# A nanobody against the sulfur reduction protein DsrE

The target is DsrE, a sulfur reduction protein from Sulfobacillus; the chain shown may be a single domain of it. The site spans helices, strands and connecting loops, mixing charged residues with hydrophobic ones.

Target sequence: MAKLLVLIVSGPNDPAKVKAGLGFSIVSQQSEQVDDVKICFFADGVEVLAPGAIQPFESLIHKVQELGIFTMACQLHAEQKHLDDVIRKEQPTIDLHYVGEDLVKALTEGYQFVSF

Starting nanobody (VHH): QVQLQESGGGLVQPGGSLRLSCAASGSDLNIDYMGWYRQTPGNQRELVATITSGGLTAYADSLKGRFTISRENAENTVYLQMNSLKPEDTAIYYCKYKIEVARIIYAVYWGQGTQVTVSS

Predicted structure:
């Protein structure tokens, strides 16, 4: 059974890629062929979570949450963009932290990475 | 090692009801979510319902409110209430648990399955 980690690296200026990553996560989580799906908002992808940028993606993010898909965002990239406080406040279901060790651990645990 | 045990399956007439349960063996389990899948011969397992640790539920669209998932955390148990059963609901029903075993690492467990048969 596959294990999937979806990196959302595209920002809100590329909504097609962001929506594709979220949609693929949703389809994958519902498949019996996939044991686990994780999402990580990374690099410019953290900008998707900002209050002024998130609206086009909200329905997909709600579905992700309903399906219990573990979702994290890189705290380092959020800090560099001055978004860490607002994301932590407005998106409490998204695990905002320094993700480097988590991504390496997921890799060694056999997660297949796909970036959007 | 965690083991899952389904119960509550059986033979029922169309329009009837069944309540499935699935209990996990083990102590101090950090269960991330629980779910039910079903399988007919020659087909892949399909999602029926899931429930998160926070109580959020999701259902397959085709079930249209006939089924209700719930969980009892104190007993590590998930339930599926199936009402208004139809012959097309005949399948083997499997429970699935995701248990957090380390930061961001989950172990996935499947039950052995319980047969549900809906026929006159």
């Amino acid at each position: 059974m596959a294990k999937l980690l979806v990196l959302i690296v595209s920002g809100p200026n590329d909504p097609a890629k962001v929506k594709a990553g979220l949609g693929f996560s949703i389809v994958s989580q519902q498949s019996e062929q996939v044991d686990d799906v994780k999402i990580c908002f990374f690099a410019d992808g953290v900008e998707v979570l900002a209050p002024g940028a998130i609206q086009p993606f909200e329905s997909l993010i709600h579905k992700v949450q309903e399906l219990g898909i573990f979702t994290m965002a890189c705290q380092l990239h959020a800090e560099q963009k001055h978004l860490d406080d607002v994301i932590r406040k407005e998106q409490p279901t998204i695990d905002l932290h320094y993700v480097g060790e988590d991504l390496v651990k997921a890799l060694t645990e056999g997660y297949q990475f796909v970036s959007f | 090692q965690v083991q899952l045990q389904e119960s509550g399956g059986g033979l029922v007439q169309p329009g009837g009801s069944l309540r499935l349960s699935c209990a996990a063996s083990g102590s101090d389990l950090n269960i991330d979510y629980m779910g039910w899948y079903r399988q007919t011969p020659g087909n892949q397992r399909e999602l029926v319902a899931t429930i998160t640790s926070g109580g959020l539920t999701a259902y397959a669209d085709s079930l249209k409110g006939r089924f209700t998932i719930s969980r009892e955390n104190a007993e590590n148990t998930v339930y599926l209430q199936m009402n208004s059963l139809k012959p097309e609901d005949t399948a083997i029903y499997y429970c699935k648990y995701k248990i957090e075993v380390a930061r961001i690492i989950y172990a996935v467990y499947w039950g052995q399955g319980t047969q549900v048969t809906v026929s006159s």

Numbering runs sequentially along each chain, without an antibody scheme. All structures and binding outcomes here are computer predictions, with nothing measured. Each round makes substitutions in the nanobody and is compared with the baseline, the best design up to that point.

## CDR3 and the acidic patches

Round 1, K98G with E100P, is predicted to be strongly deleterious. The binder's K98 forms a salt bridge with target D36, while E100 has no steady partner. The variant cannot be placed reliably, perhaps because glycine and proline alter the shape of CDR3.

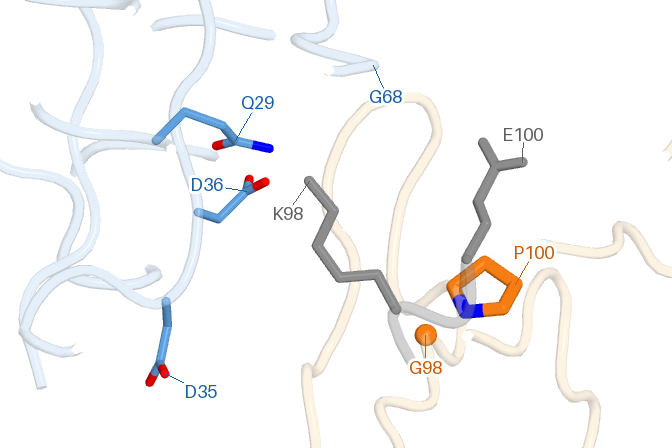
K98G and E100P near target Q29, D35 and D36, with old side chains gray, new ones orange and target residues blue. Dashes in these pictures mark polar contacts in a single prediction; some don't hold up in repeat predictions, and the text doesn't count them.

With R103H and Y106G in round 2, predicted affinity is much lower. R103 pairs with target D95 and D102 and rests on H97, while Y106 grazes D36, K38 and F70. The pose becomes uncertain. Histidine, shorter and mostly uncharged, may replace arginine poorly, though the glycine could also contribute.

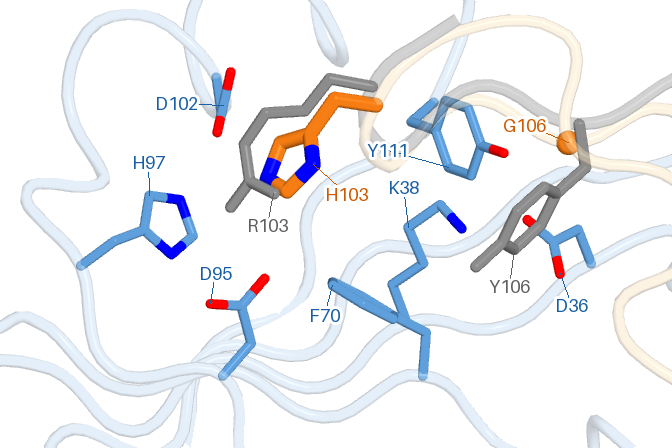
R103H and Y106G with target K38, F70, D95 and D102.

## The CDR loops from the helical edge to D35

Round 3 tries Y33R, computed to be very unfavorable. This CDR1 tyrosine only brushes target Q29 and L67, and arginine leaves no dependable pose. A charge may be hard to accommodate beside the leucine.

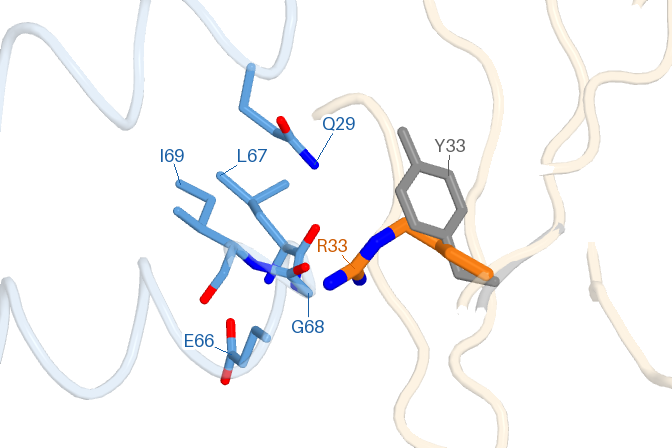
Y33R laid onto the baseline pose, near target Q29 and L67.

G54N and K98G, in round 4, lower predicted affinity. G54 in CDR2 has no lasting contact, and K98G again removes the partner of target D36. The binding mode is unresolved, and neither substitution can be blamed alone.

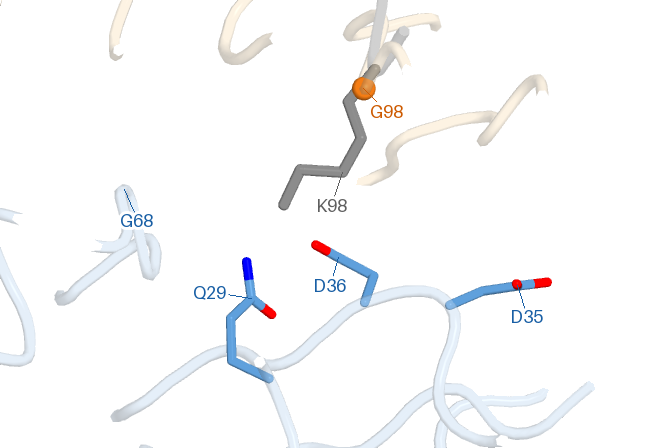
K98G beside target D35 and D36.

Round 5 combines Y33R with V108P and is predicted to be highly deleterious. The binder's V108 lies against target D35, but the variant finds no settled position. Since Y33R does comparable harm alone, we learn little about the proline.

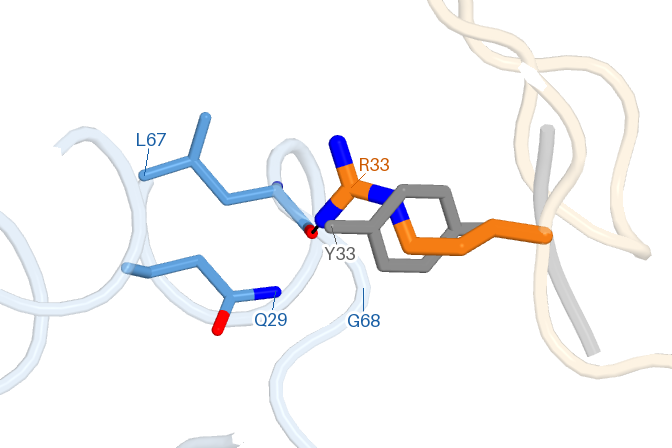
Y33R with target Q29, L67 and G68.

Predicted affinity is far lower for V108K in round 6. A lysine might be expected to pair with target D35, yet no credible pose emerges. The compact valine may provide a fit that a long, flexible side chain cannot.

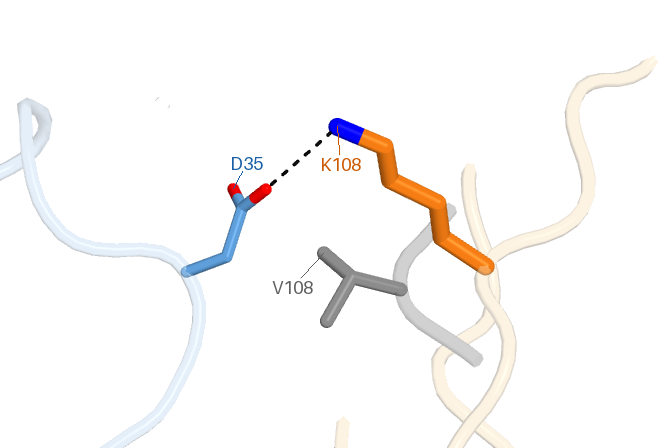
V108K next to target D35.

In round 7, A58P with Y106M is computed to be strongly unfavorable. A58 in CDR2 skims target E66 and L67, and Y106 is only loosely against D36, K38 and F70. Such light contacts do not explain why the pose is lost; proline could be distorting the backbone.

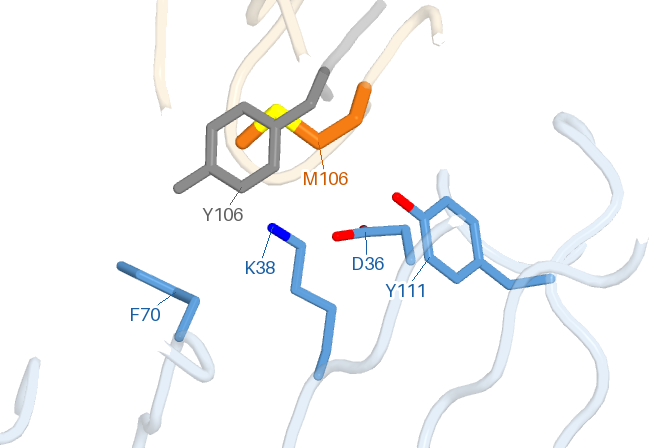
Y106M among target D36, K38 and F70.

L56V and V108S together give much lower predicted affinity in round 8. The binder's L56 leans on target Q65 and E66, and V108 on D35. Both replacements offer less nonpolar surface, which may be why the complex is no longer well defined.

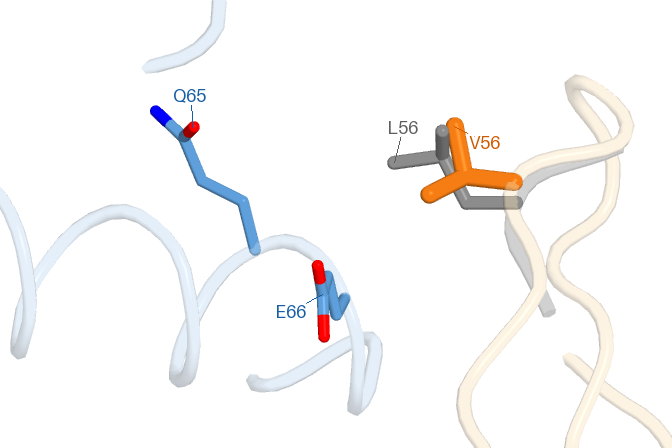
L56V facing target Q65 and E66.

Round 9, Y33E with L56F, is predicted to be severely deleterious, with no trustworthy pose. It puts an acid where tyrosine grazed target Q29 and L67, and a rigid ring where leucine met Q65 and E66. Either could be responsible.

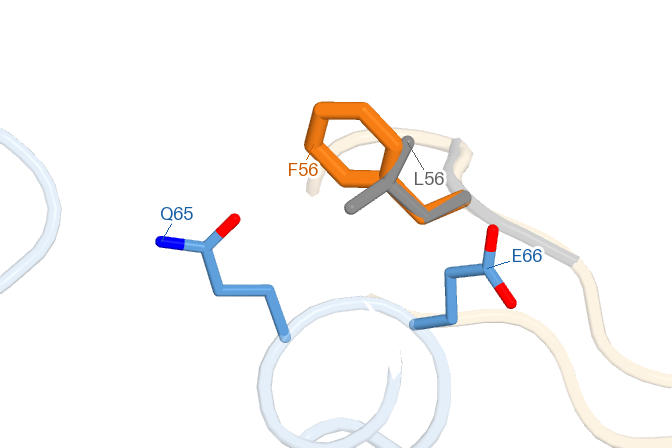
L56F laid onto the baseline pose, by target Q65 and E66.

Round 10 tries Y33L, which is predicted to be beneficial and becomes the baseline. Leucine still touches target Q29 and L67 only lightly, and now G68 too. Elsewhere, binder A58 settles against L67, I104 against K38 and Y106 against D36, while R103 stops packing on D102. A smaller, uncharged side chain seems to let its neighbors seat more closely.

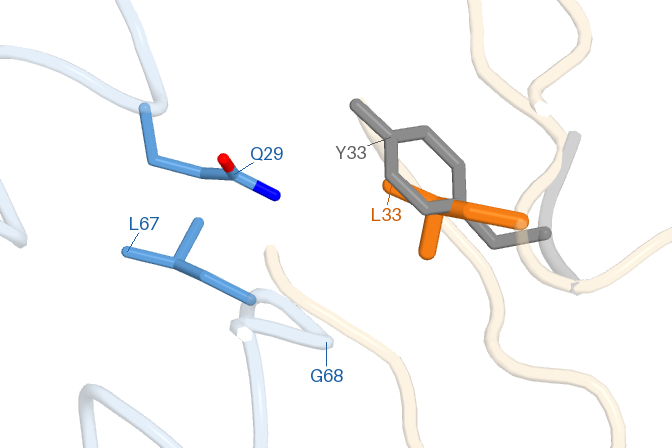
Y33L with target Q29, L67 and G68.

## Around the target's strands

R103S with I105V, round 11, is computed to be markedly unfavorable. Valine keeps the isoleucine's contacts with target K105 and E109. Serine gives up the salt bridges to D95 and D102 and the packing on H97, leaving a backbone hydrogen bond to K105. That points to the lost arginine, without isolating it.

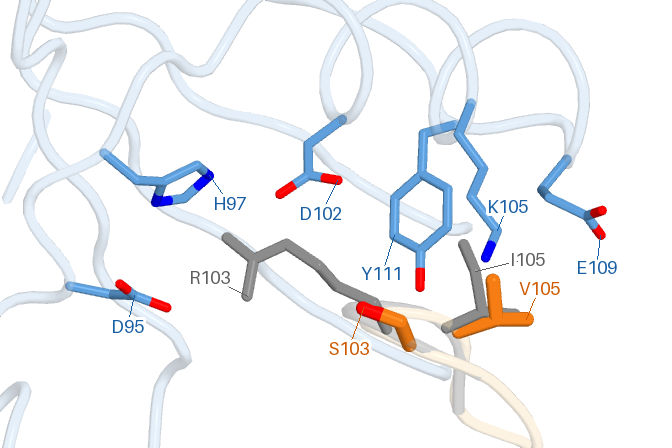
R103S and I105V with target D95, D102, K105 and E109.

Predicted affinity is sharply lower in round 12, with T52S and K96P. Binder T52 lies at the fringe of target Q65, E66 and G68, and K96 just reaches V34 and D35. No clear pose remains, possibly because proline disturbs the base of CDR3.

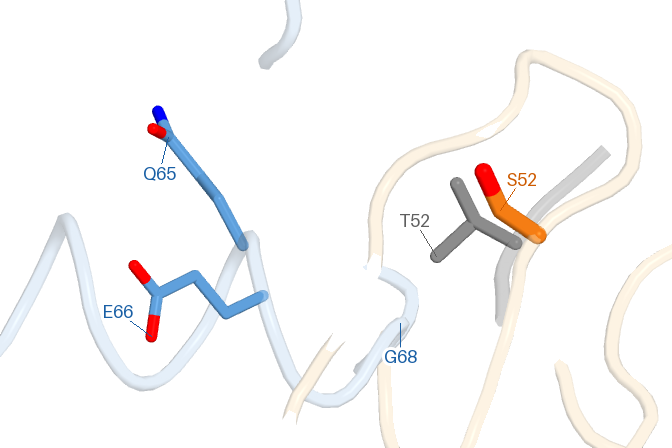
T52S laid onto the baseline pose, near target Q65, E66 and G68.

Round 13 pairs R103E with I104V and is predicted to be very deleterious. Glutamate puts a negative charge where arginine bridged target D95 and D102. Valine shortens a side chain that nestles against K38, F70 and D102. Repulsion and poorer packing could both account for the ill-defined complex.

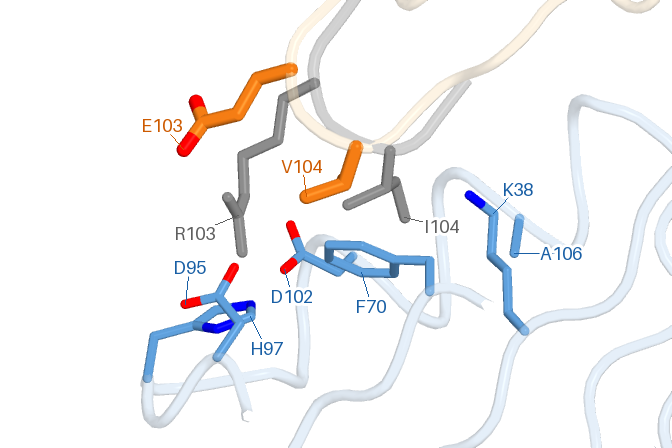
R103E and I104V with target F70, D95 and D102.

For L33F with I104Q in round 14, predicted affinity is far lower, and the placement is unreliable. Phenylalanine restores bulk near target Q29, L67 and G68, while glutamine brings a polar amide to the isoleucine's seat on F70. Their effects cannot be separated.

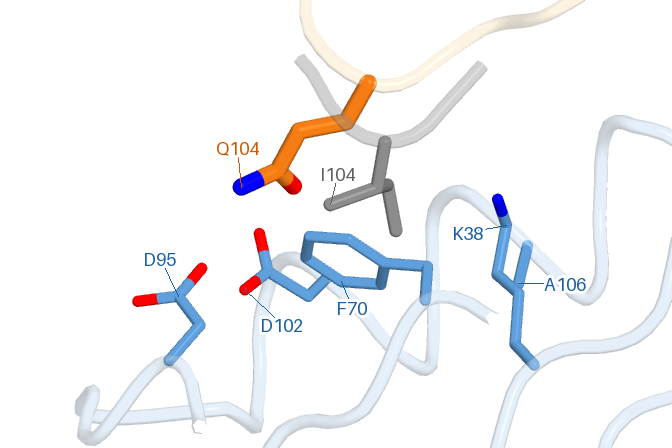
I104Q laid onto the baseline pose, beside target K38, F70 and D102.

In round 15, E100Q with Y106S is computed to be favorable, and both carry forward. Binder position 100 has no steady contact before or after. At 106, the tyrosine's packing on target D36 gives way to a hydrogen bond with K38 and a backbone hydrogen bond with Y111.

Binder I104 leaves K38 and gains M72 and L103, K96 bonds to the backbone of D35, and R103 loses its bridge to D102. The small serine may let CDR3 reseat, although removing a charge near an acidic surface could also help.

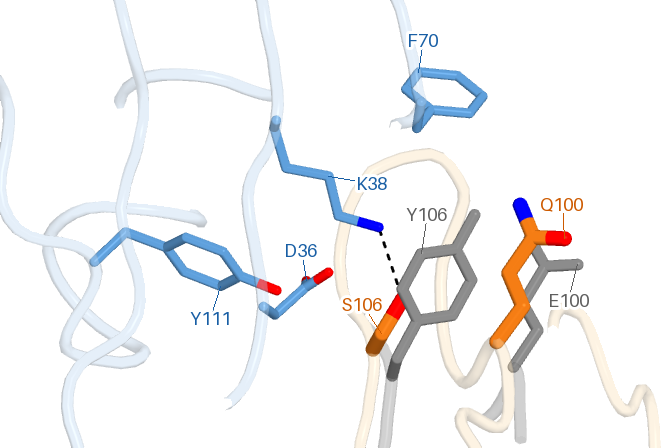
Y106S and E100Q with target D36, K38, F70 and Y111.

Round 16, I104L with S106N, gives lower predicted affinity. Leucine keeps target F70 and D102 and makes a backbone hydrogen bond to K38, but loses M72 and L103. Asparagine only brushes K38, forfeiting the serine's hydrogen bonds. Binder K96 also lets go of the D35 backbone, and R103 regaining its bridge to D102 apparently does not compensate.

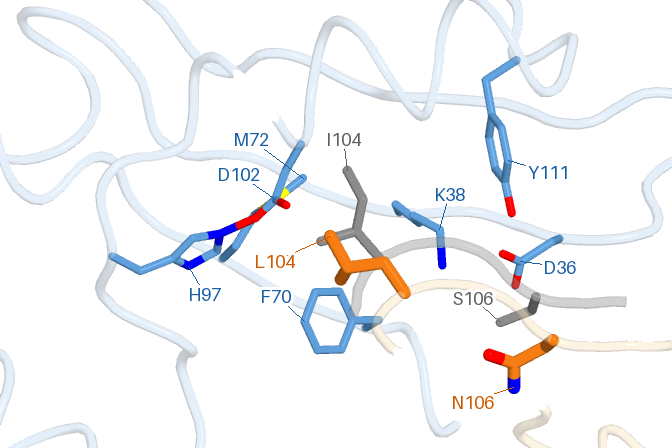
I104L and S106N with target K38, F70, M72 and Y111.

## F70 and its flanks

D32W with K98V, round 17, is predicted to be beneficial and gives the new baseline. In CDR1, an aspartate with no steady contact becomes a tryptophan that lies on target F70 and hydrogen-bonds to the G68 backbone. Valine surrenders the lysine's salt bridge to D36 and hydrogen bond to Q29, making only glancing contact with D35 and D36.

Binder Q100 now reaches F70, S106 makes a backbone bond to K3, and W110 meets M1, while R45 loses its salt bridge to E32 and L47 slips off Q30. Covering F70 plausibly outweighs the lost ion pairs, though neither substitution is tested alone.

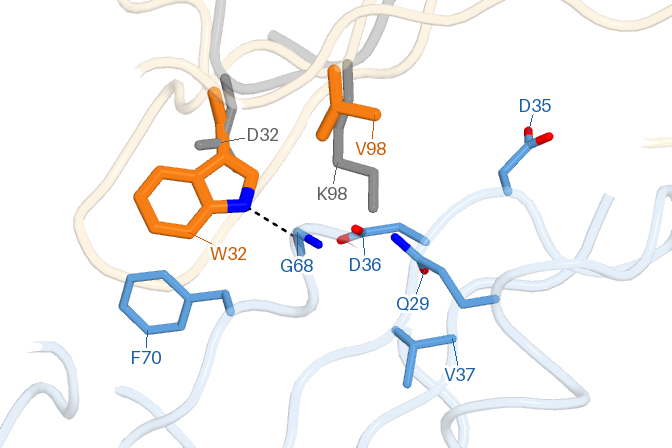
D32W and K98V with target Q29, D36, G68 and F70.

Predicted affinity is lower with T50A and A58V in round 18. Valine presses on target E66 and L67, which A58 only skimmed, but A50 loses the threonine's light touch there and binder L56 comes off E66. The added bulk may simply displace its neighbor.

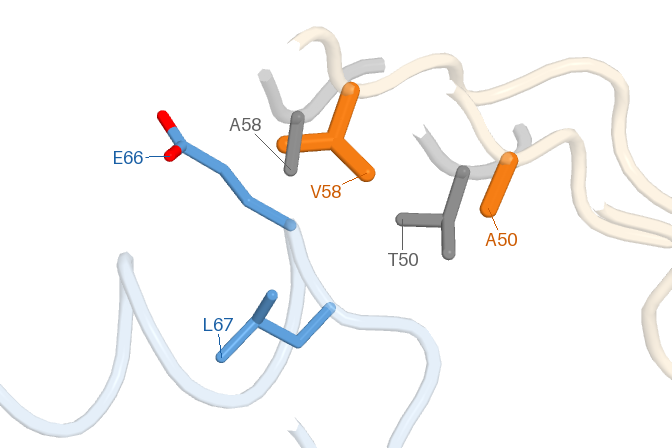
T50A and A58V with target E66 and L67.

Round 19, R103Y, is computed to be unfavorable. Tyrosine packs against target F70, D95, H97 and D102 and hydrogen-bonds to D95, but cannot reproduce the arginine's salt bridge to D95. Charge seems to matter more here than broader contact.

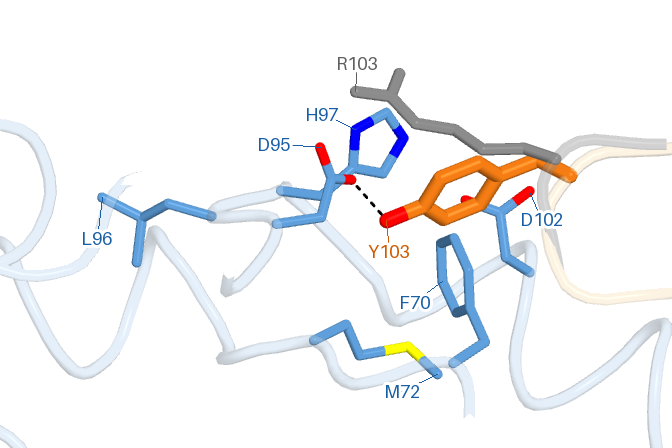
R103Y with target F70, D95, H97 and D102.

## The interface as a whole

The best design is the round 17 baseline, carrying D32W, Y33L, K98V, E100Q and Y106S. Its predicted affinity is much higher than that of the start, and its interface is modelled with confidence.

Final nanobody: QVQLQESGGGLVQPGGSLRLSCAASGSDLNIWLMGWYRQTPGNQRELVATITSGGLTAYADSLKGRFTISRENAENTVYLQMNSLKPEDTAIYYCKYVIQVARIISAVYWGQGTQVTVSS

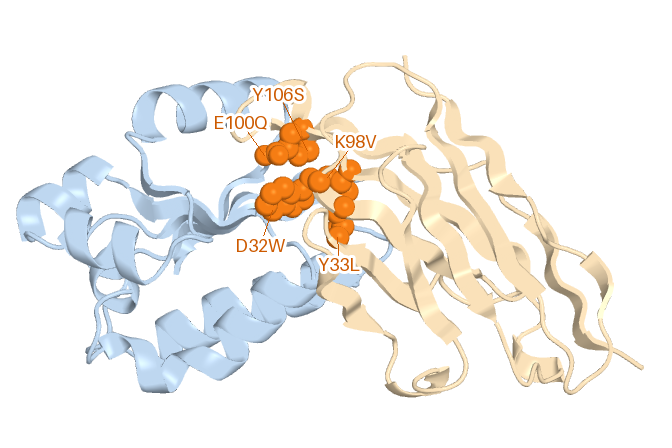
The final complex, target pale blue and binder pale orange, with side chains that differ from the start as orange spheres.

The predictions favor a binder that covers target F70, with tryptophan at 32, glutamine at 100 and isoleucine at 104, the last extending to M72 and L103. They favor arginine at 103 opposite target D95, a small polar serine at 106 for K38 and Y111, and a modest aliphatic residue at 33. Around this center, binder L56, I105 and V108 supply packing, K96 and W110 hold target D35, and framework Q44 and R45 meet E32. The salt bridge to D36 appears dispensable, at least alongside W32.

The predictions argue against charge at binder position 33, lysine at 108 and replacing R103. Every variant introducing proline or glycine also fares worse, though always with a second substitution present. Extra contacts alone are not enough: the model prefers side chains that match the local chemistry and leave their neighbors well seated.